# Side-chain changes in a minibinder for cilia- and flagella-associated protein 36

A tryptophan sits among the phenylalanines and leucines of a largely helical site on the target, dipteran cilia- and flagella-associated protein 36. The structures and outcomes described here are computed predictions, and no binding was measured.

Target sequence: MSVEDSWVFDSLVCFLHGPIWNAPLQTFIEQKSLVFDPNQQLDENNPDILQIHEEYKNLVDYMLGSFMEEMHISPEQFEMACLEGRQQGGQGQGENPFQFHQVLFQQIWAANDLKIFIRMMTQRNVELQLQALDLIEKNQLAQSVGVGEGGEDDHSAEGHRLGG

Starting binder, 67 residues: PPFPDISGGNLSDDEVERLARRMAEMMREAEGNPRRERFALFFLLNIAEVLSPDTFDRFAARYRRLR

Predicted starting complex, target first:
Amino acid sequence: MSVEDSWVFDSLVCFLHGPIWNAPLQTFIEQKSLVFDPNQQLDENNPDILQIHEEYKNLVDYMLGSFMEEMHISPEQFEMACLEGRQQGGQGQGENPFQFHQVLFQQIWAANDLKIFIRMMTQRNVELQLQALDLIEKNQLAQSVGVGEGGEDDHSAEGHRLGG
Amino acid sequence: PPFPDISGGNLSDDEVERLARRMAEMMREAEGNPRRERFALFFLLNIAEVLSPDTFDRFAARYRRLR
């Protein structure tokens, strides 16, 4: 029994669920979303926004192209696998398939639409700000519990924060 | 016009038609351009992974006719 092309769909799906795809995108989005201030009017003609969008598209293209090269997947095999390879490849890999589908959908649409990209990046900016506020609150609670003795701090800390 | 939201996995017949038409257009526009071809294939893969089996079968039938 030959399964020579049935592996293509499963491999593509596993790739999209895996860290090789997701980690670089999340790093890019976290680093570049800082430019997308929700309190400013983000003009679609802003050259910084346009440049960042082009960088996003380049990253997506690079990662997909590199994967197809490494796995020896031709565009024709890719298309056929998507149309015909759903026998058992419909199993989700994430713990929450609905949320994974929403994230992947947004990633694809953002590559194809500047307005969607701006919305995605602005949402990430807000999320990062909320995360930073939560950490500040937790740090303030830890300081109040420590009674502020001064001389002894169990920082065991590096004394330096890992950068963001 | 905006693409339909596929994240729920089910689409109306009108949404299936619009998605299939747009996907076929993307593939035609990508001919001869490897970067645009990869973007179109990436989009097709997401459609194939996200849509429910019945909805995808309807999508694929329309896409093949338009492609």
């Amino acid at each position: 029994m030959s399964v020579e092309d049935s592996w293509v769909f499963d491999s593509l799906v596993c790739f999209l669920h895996g860290p090789i795809w997701n980690a670089p995108l999340q790093t890019f989005i976290e680093q570049k979303s800082l430019v997308f201030d929700p309190n400013q009017q983000l003009d679609e003609n802003n050259p910084d926004i346009l440049q960042i969008h082009e960088e996003y598209k380049n990253l997506v293209d690079y990662m997909l192209g590199s994967f197809m090269e490494e796995m020896h997947i031709s565009p024709e095999q890719f298309e056929m696998a998507c149309l015909e390879g759903r026998q058992q490849g419909g199993q989700g890999q994430g713990e929450n398939p609905f949320q994974f589908h929403q994230v992947l959908f947004q990633q694809i649409w953002a590559a194809n639409d500047l307005k969607i990209f701006i919305r995605m990046m602005t949402q990430r900016n807000v999320e990062l700000q909320l995360q930073a506020l939560d950490l500040i609150e937790k740090n303030q609670l830890a300081q109040s519990v420590g009674v502020g003795e001064g001389g002894e701090d169990d920082h065991s800390a590096e004394g330096h924060r890992l950068g963001g | 016009p905006p693409f339909p939201d596929i994240s729920g996995g089910n689409l109306s017949d009108d949404e299936v038609e619009r998605l299939a038409r747009r996907m076929a257009e993307m593939m035609r526009e990508a001919e001869g351009n490897p970067r645009r071809e990869r973007f179109a294939l990436f989009f097709l893969l997401n459609i194939a992974e996200v849509l429910s089996p019945d909805t995808f079968d309807r999508f694929a039938a329309r896409y093949r006719r338009l492609r």

The starting design is the first lead, and each step modifies the current lead. Changes always refer to the binder, whose second helix includes positions 35 to 50. Other named residues belong to the target unless marked as the binder's.

## Step 1. L41M, L45G and L51H

Binder Leu41 rests on Pro75, Phe78 and Glu79, and binder Leu45 on Phe9, Leu12, Leu16, Phe78 and Cys82. Binder Leu51, in a loop, makes a backbone hydrogen bond to Arg86.

Together, the changes greatly weaken predicted affinity. The binder cannot be placed reliably. Glycine may both empty a hydrophobic pocket and loosen the helix.

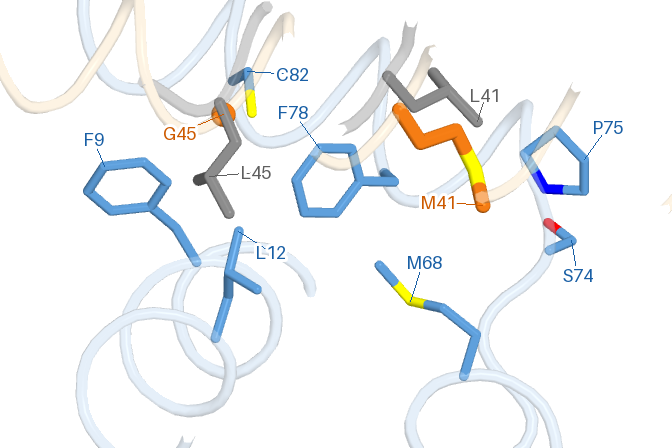
L41M and L45G near Phe9, Pro75 and Phe78, with old side chains in gray, new ones in orange and target residues in blue. Each close-up shows one of several predicted models, with close polar atoms joined by dashes; the description keeps to bonds found in a majority of the models.

## Step 2. L41A and R67L

Binder Leu41 lies against Pro75, Phe78 and Glu79, while binder Arg67, at the chain's end, forms a salt bridge with Glu79.

Compared with the current lead, predicted binding is far weaker. The binder's placement is again uncertain. Alanine may be too short to cover this patch, and leucine cannot pair with a carboxylate.

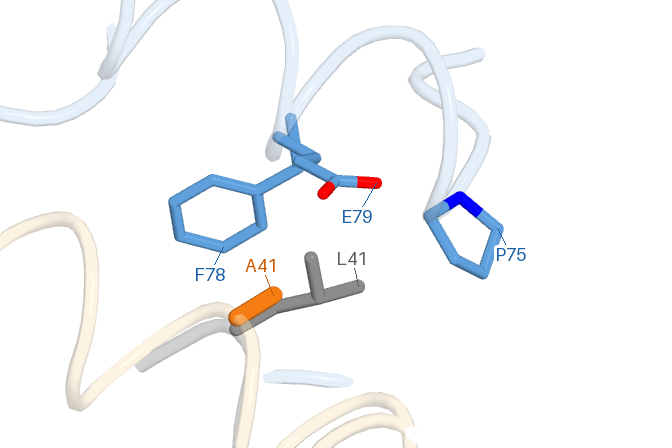
L41A beside Pro75, Phe78 and Glu79.

## Step 3. P4L, R35N and E49R

Binder Pro4 only grazes Phe105. Binder Arg35 pairs with Glu54, hydrogen-bonds to Asn58 and touches Lys57 and Asp61. Binder Glu49 touches Val13 and His101 and hydrogen-bonds to His17.

For this variant, predicted affinity falls sharply. Position 4 stays peripheral, and the new asparagine retains only Asp61. The new arginine trades the His17 bond for one to His101 and reaches Phe9. The lost salt bridge and a bulky cation beside nonpolar residues may both contribute.

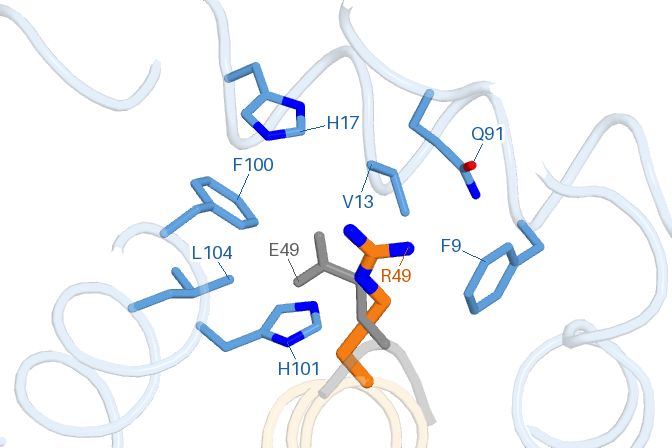
E49R near Phe9, Val13, His17 and His101.

## Step 4. F3L, E37K and R38Q

Binder Phe3, in the opening loop, touches Trp109, and binder Glu37 touches Pro75. Binder Arg38 pairs with Asp61 and lies along Leu64, Gly65 and Met68.

In the model, this variant engages the target less strongly than the current lead. Positions 3 and 37 keep their partners. Glutamine hydrogen-bonds to Asp61 and the backbone of Gly65, but a neutral amide probably cannot replace the charge pair.

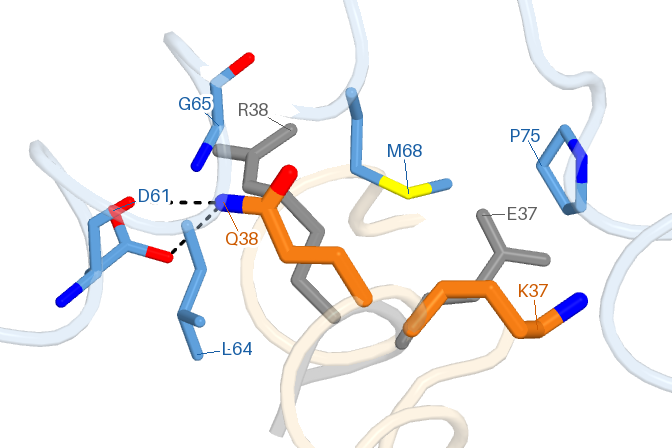
R38Q and E37K near Asp61, Gly65 and Pro75.

## Step 5. F39L, F43A and E49L

Binder Phe39 touches Lys57, Val60, Asp61 and Ala111, and binder Phe43 covers Ile108 and Trp109. Binder Glu49 contacts Val13, His17 and His101.

Against the current lead, this variant likely wins on binding, and all three changes are carried forward. Leucine 39 of the binder keeps Lys57 and Val60 and gains a backbone hydrogen bond to Asn112, while position 49 now meets Phe9. The alanine still touches Trp109, as binder Leu19 and Ile47 now do. Removing a ring may let the binder settle around this tryptophan, though no change is tested alone.

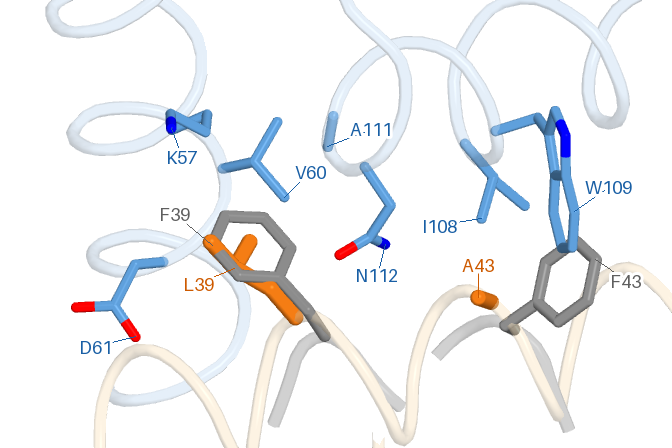
F39L and F43A near Lys57, Val60, Trp109 and Asn112.

## Step 6. R38V, F56L and A60L

Binder Arg38 pairs with Asp61 and touches Gly65 and Met68. In the third helix, binder Phe56 rests on Leu83, which binder Ala60 only brushes.

The substitutions reduce predicted affinity. Valine reaches only Leu64, position 56 shifts to Arg86, and position 60 takes over Leu83. These nonpolar contacts apparently do not repay the lost salt bridge.

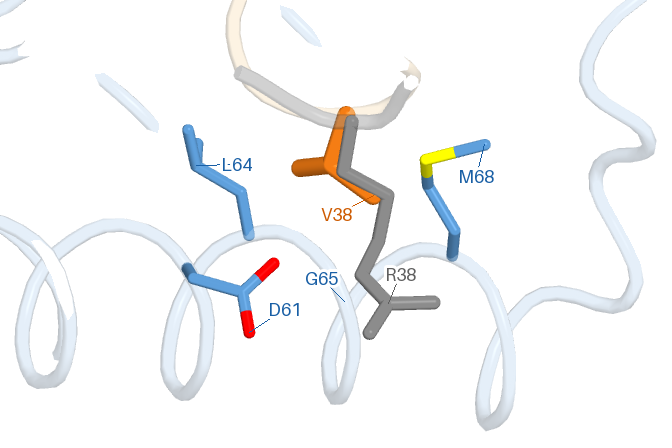
R38V near Asp61, Leu64, Gly65 and Met68.

## Step 7. L45F and N46A

Binder Leu45 occupies the pocket formed by Phe9, Leu12, Leu16, Phe78 and Cys82. Binder Asn46 lies against Phe105 and Ile108.

The pair improves predicted affinity and joins the current lead. Phenylalanine keeps leucine's partners and adds Val13 and Ile108, while alanine retains asparagine's contacts. A fuller pocket and the removal of an amide from a nonpolar surface could each explain the gain.

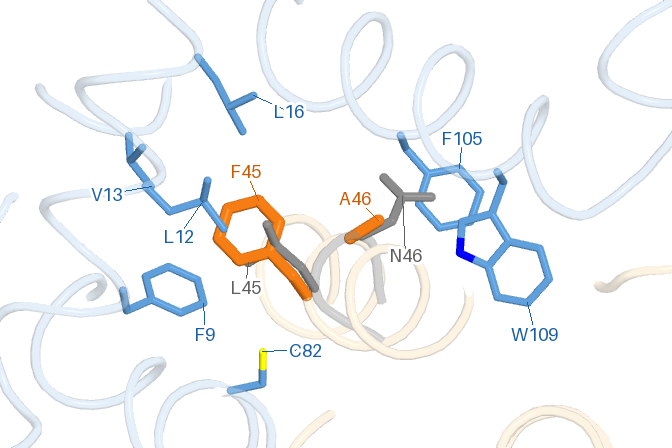
L45F and N46A near Phe9, Val13, Leu16 and Phe105.

## Step 8. R22N and F45I

Binder Arg22, in the first helix, leans on Trp109. Binder Phe45 spans the pocket from Phe9 to Ile108.

Relative to the current lead, modelled binding is weaker. Asparagine finds no lasting partner, and isoleucine touches only Leu12 and Phe78. The smaller, branched side chain probably underfills the pocket.

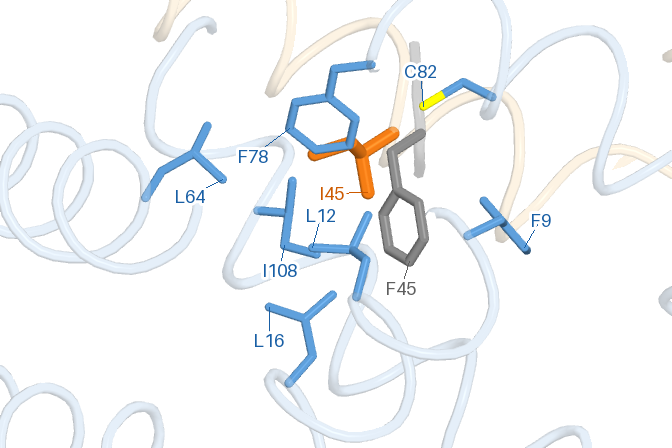
F45I near Phe9, Leu12, Phe78 and Ile108.

## Step 9. R35L and L44S

Binder Arg35 bonds to Glu54 and Asn58, and binder Leu44 covers Glu79, Cys82 and Leu83.

For this variant, expected affinity falls. The new leucine touches only Asp61, and serine makes no persistent contact. As in step 3, removing the arginine costs polar bonds, but lost packing at position 44 may also matter.

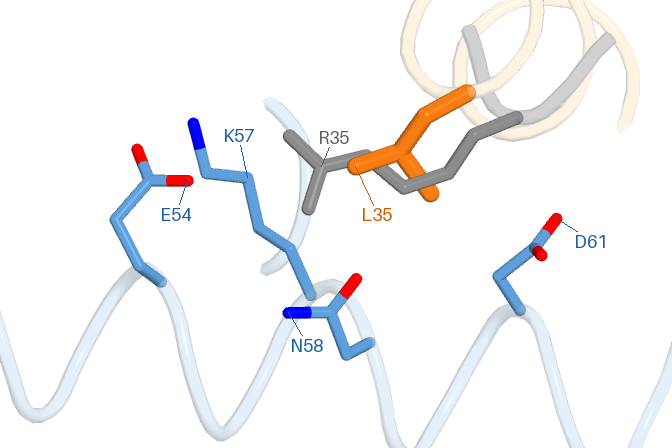
R35L near Glu54, Lys57, Asn58 and Asp61.

## Step 10. L39I, F42K and F45S

Binder Leu39 touches Lys57, Val60 and Asp61. Binder Phe42 sits among Leu12, Leu16, Trp21, Val60, Leu64 and Ile108, next to the pocket holding binder Phe45.

This variant is predicted to engage the target far less strongly than the current lead. Isoleucine exchanges Val60 for Ala111, serine keeps only Phe78, and lysine lies among Leu16, Trp21, Leu64 and Ile108. Burying a charge while vacating the neighbouring pocket is probably very costly.

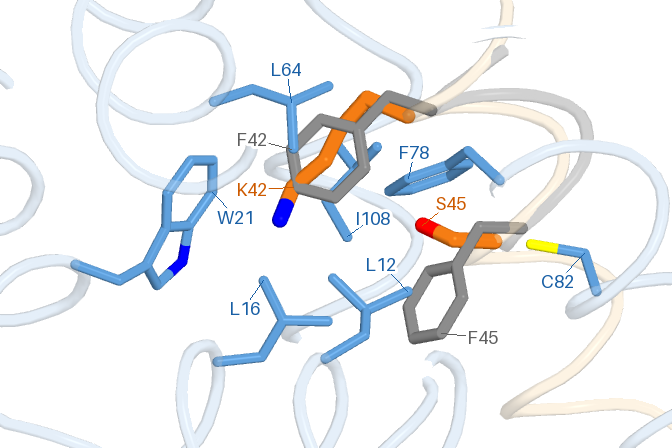
F42K and F45S near Leu16, Trp21, Leu64 and Phe78.

## Step 11. L39R and F45V

Binder Leu39 lies by Lys57, Val60 and Asp61, and binder Phe45 fills its hydrophobic pocket.

Against the current lead, this pair likely loses on binding. The new arginine pairs with Asp61 but sits near the like-charged Lys57, and binder Arg35 loses its bridge to Glu54. Valine reaches only Phe78 and Cys82, again suggesting an underfilled pocket.

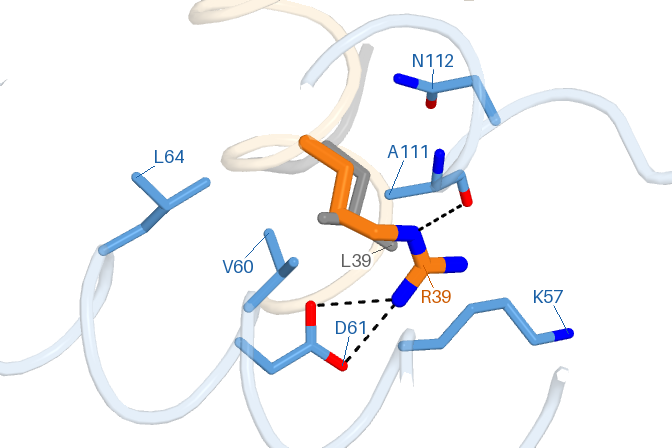
L39R near Lys57, Asp61 and Ala111.

## Step 12. L39M, L51A and R67L

Besides its side-chain contacts, binder Leu39 makes a backbone hydrogen bond to Asn112, as binder Leu51 does to Arg86. Binder Arg67 pairs with Glu79.

These substitutions reduce predicted affinity. Methionine keeps leucine's partners and adds Ala111, but positions 51 and 67 now only skim theirs. Binder Arg35 switches from Glu54 to Asp61. The cost may be spread across these altered polar contacts.

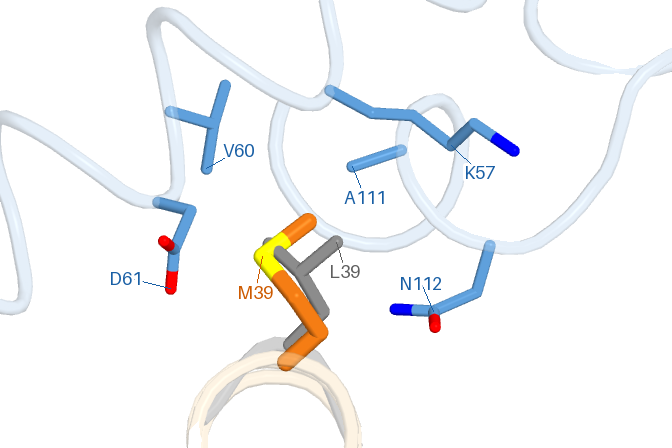
L39M near Lys57, Val60, Ala111 and Asn112.

## Step 13. R22L and F42L

Binder Arg22 rests on Trp109, and binder Phe42 occupies the hollow lined by Leu16, Trp21 and Leu64.

The pair leaves predicted affinity about as it is, so the current lead stands. Position 22 keeps Trp109. At position 42, leucine holds Trp21, Leu64 and Ile108 but releases Leu12, Leu16 and Val60. A ring seems dispensable here, unless the other change masks a loss.

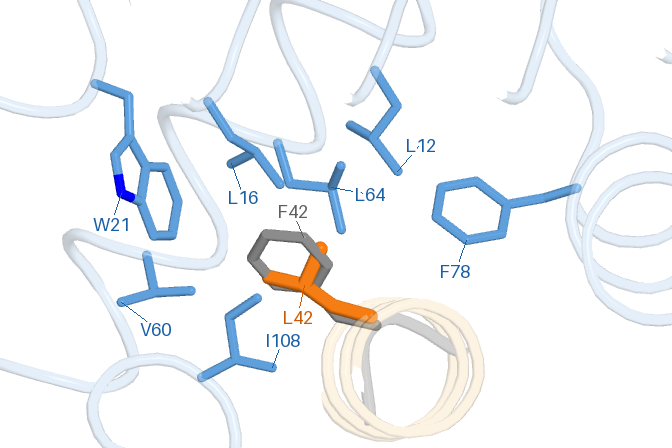
F42L near Trp21, Leu64 and Ile108.

## Step 14. L44Q and R67M

Binder Leu44 covers Glu79, Cys82 and Leu83, and binder Arg67 pairs with Glu79.

Compared with the current lead, modelled binding is roughly equivalent, and neither change is kept. Glutamine retains Leu83, while methionine has no stable partner. The terminal salt bridge thus appears expendable, which points toward the accompanying changes in steps 2 and 12, especially L41A.

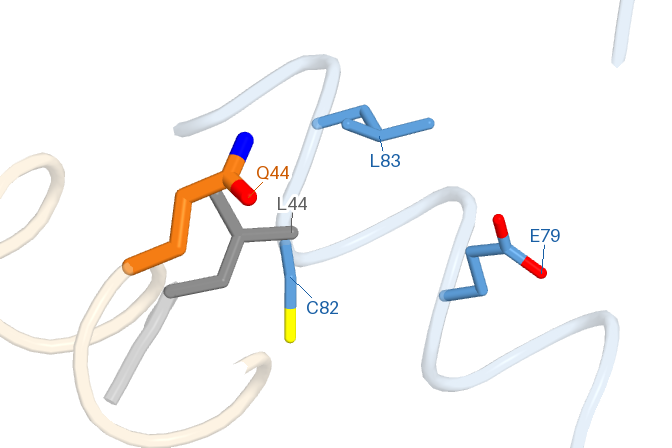
L44Q beside Glu79, Cys82 and Leu83.

## Step 15. R38Y and F42I

Binder Arg38 pairs with Asp61 and touches Met68. Binder Phe42 lies in the Trp21 hollow.

For this variant, predicted affinity falls. Tyrosine leaves Asp61, reaches Ser74, Pro75 and Phe78, and hydrogen-bonds to the backbone of Ile73. Isoleucine loses Trp21, which leucine retained, and binder Arg35 loses Glu54. Missing charge pairs and a poorer fit may both count.

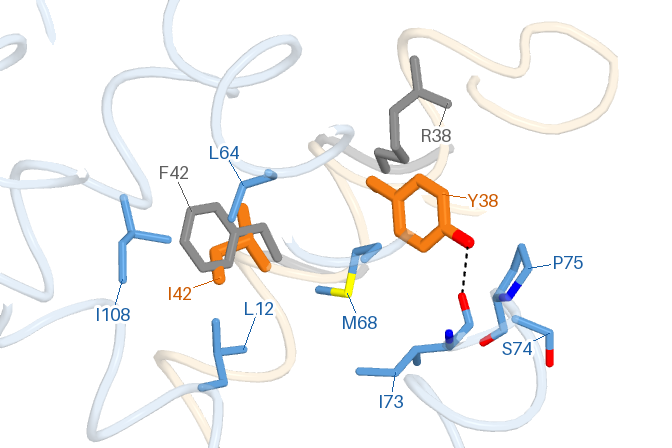
F42I and R38Y near Leu12, Leu64, Ile73 and Pro75.

## Step 16. F45Y and S52Q

Binder Phe45 fills the pocket between Phe9 and Phe78, while binder Ser52, in a loop, is at the fringe of Arg86.

This variant is expected to engage the target about as strongly as the current lead, and is not adopted. Tyrosine keeps most of the ring's contacts and hydrogen-bonds to the backbone of Phe9 and Val13, perhaps offsetting the cost of burying its hydroxyl. Glutamine only grazes Arg86 and Phe98.

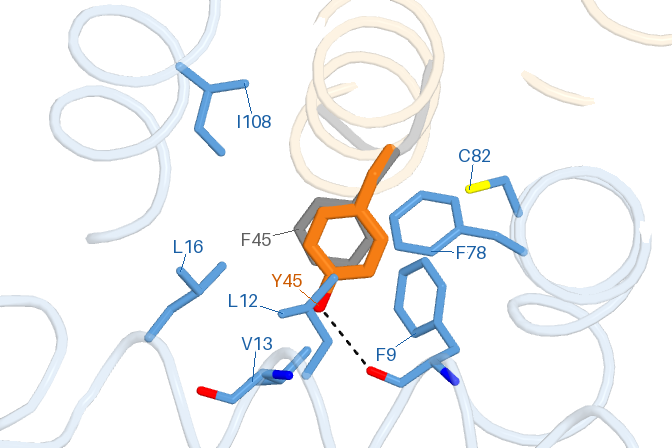
F45Y near Phe9, Val13 and Phe78.

## What the target wants from a binder

The best design comes from step 7 and carries F39L, F43A, L45F, N46A and E49L. It is predicted to bind far better than the start, with a confidently modelled interface.

Final sequence: PPFPDISGGNLSDDEVERLARRMAEMMREAEGNPRRERLALFALFAIALVLSPDTFDRFAARYRRLR

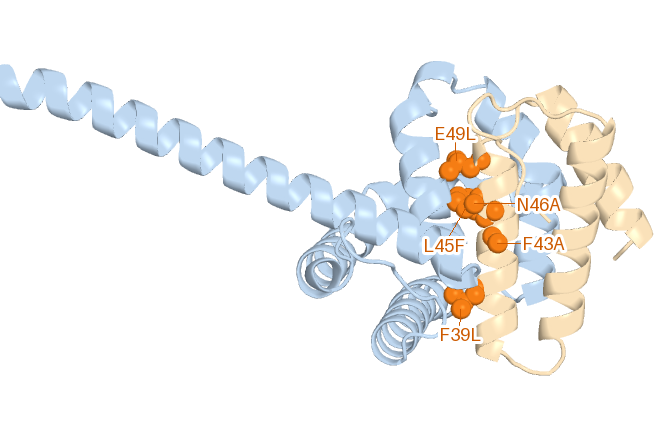
The final complex, with the target in pale blue, the binder in pale orange and side chains that differ from the start as orange spheres.

The predictions favor a helix with a hydrophobic face, although every change was tested in combination. Binder position 45 prefers an aromatic ring, phenylalanine or tyrosine, between Phe9 and Phe78. Position 42 suits phenylalanine or leucine against Trp21, and position 41 is best left as leucine. The favored design also has leucines at 39 and 49, and alanines at 43 and 46 facing Trp109 and Phe105.

At the polar edge, the predictions favor arginines at binder positions 35 and 38, paired with Glu54 and Asp61. Positions 22, 44, 52 and 67 appear more tolerant. They disfavor small or beta-branched residues at 45, lysine or isoleucine at 42, and trading away either edge arginine, even for additional packing.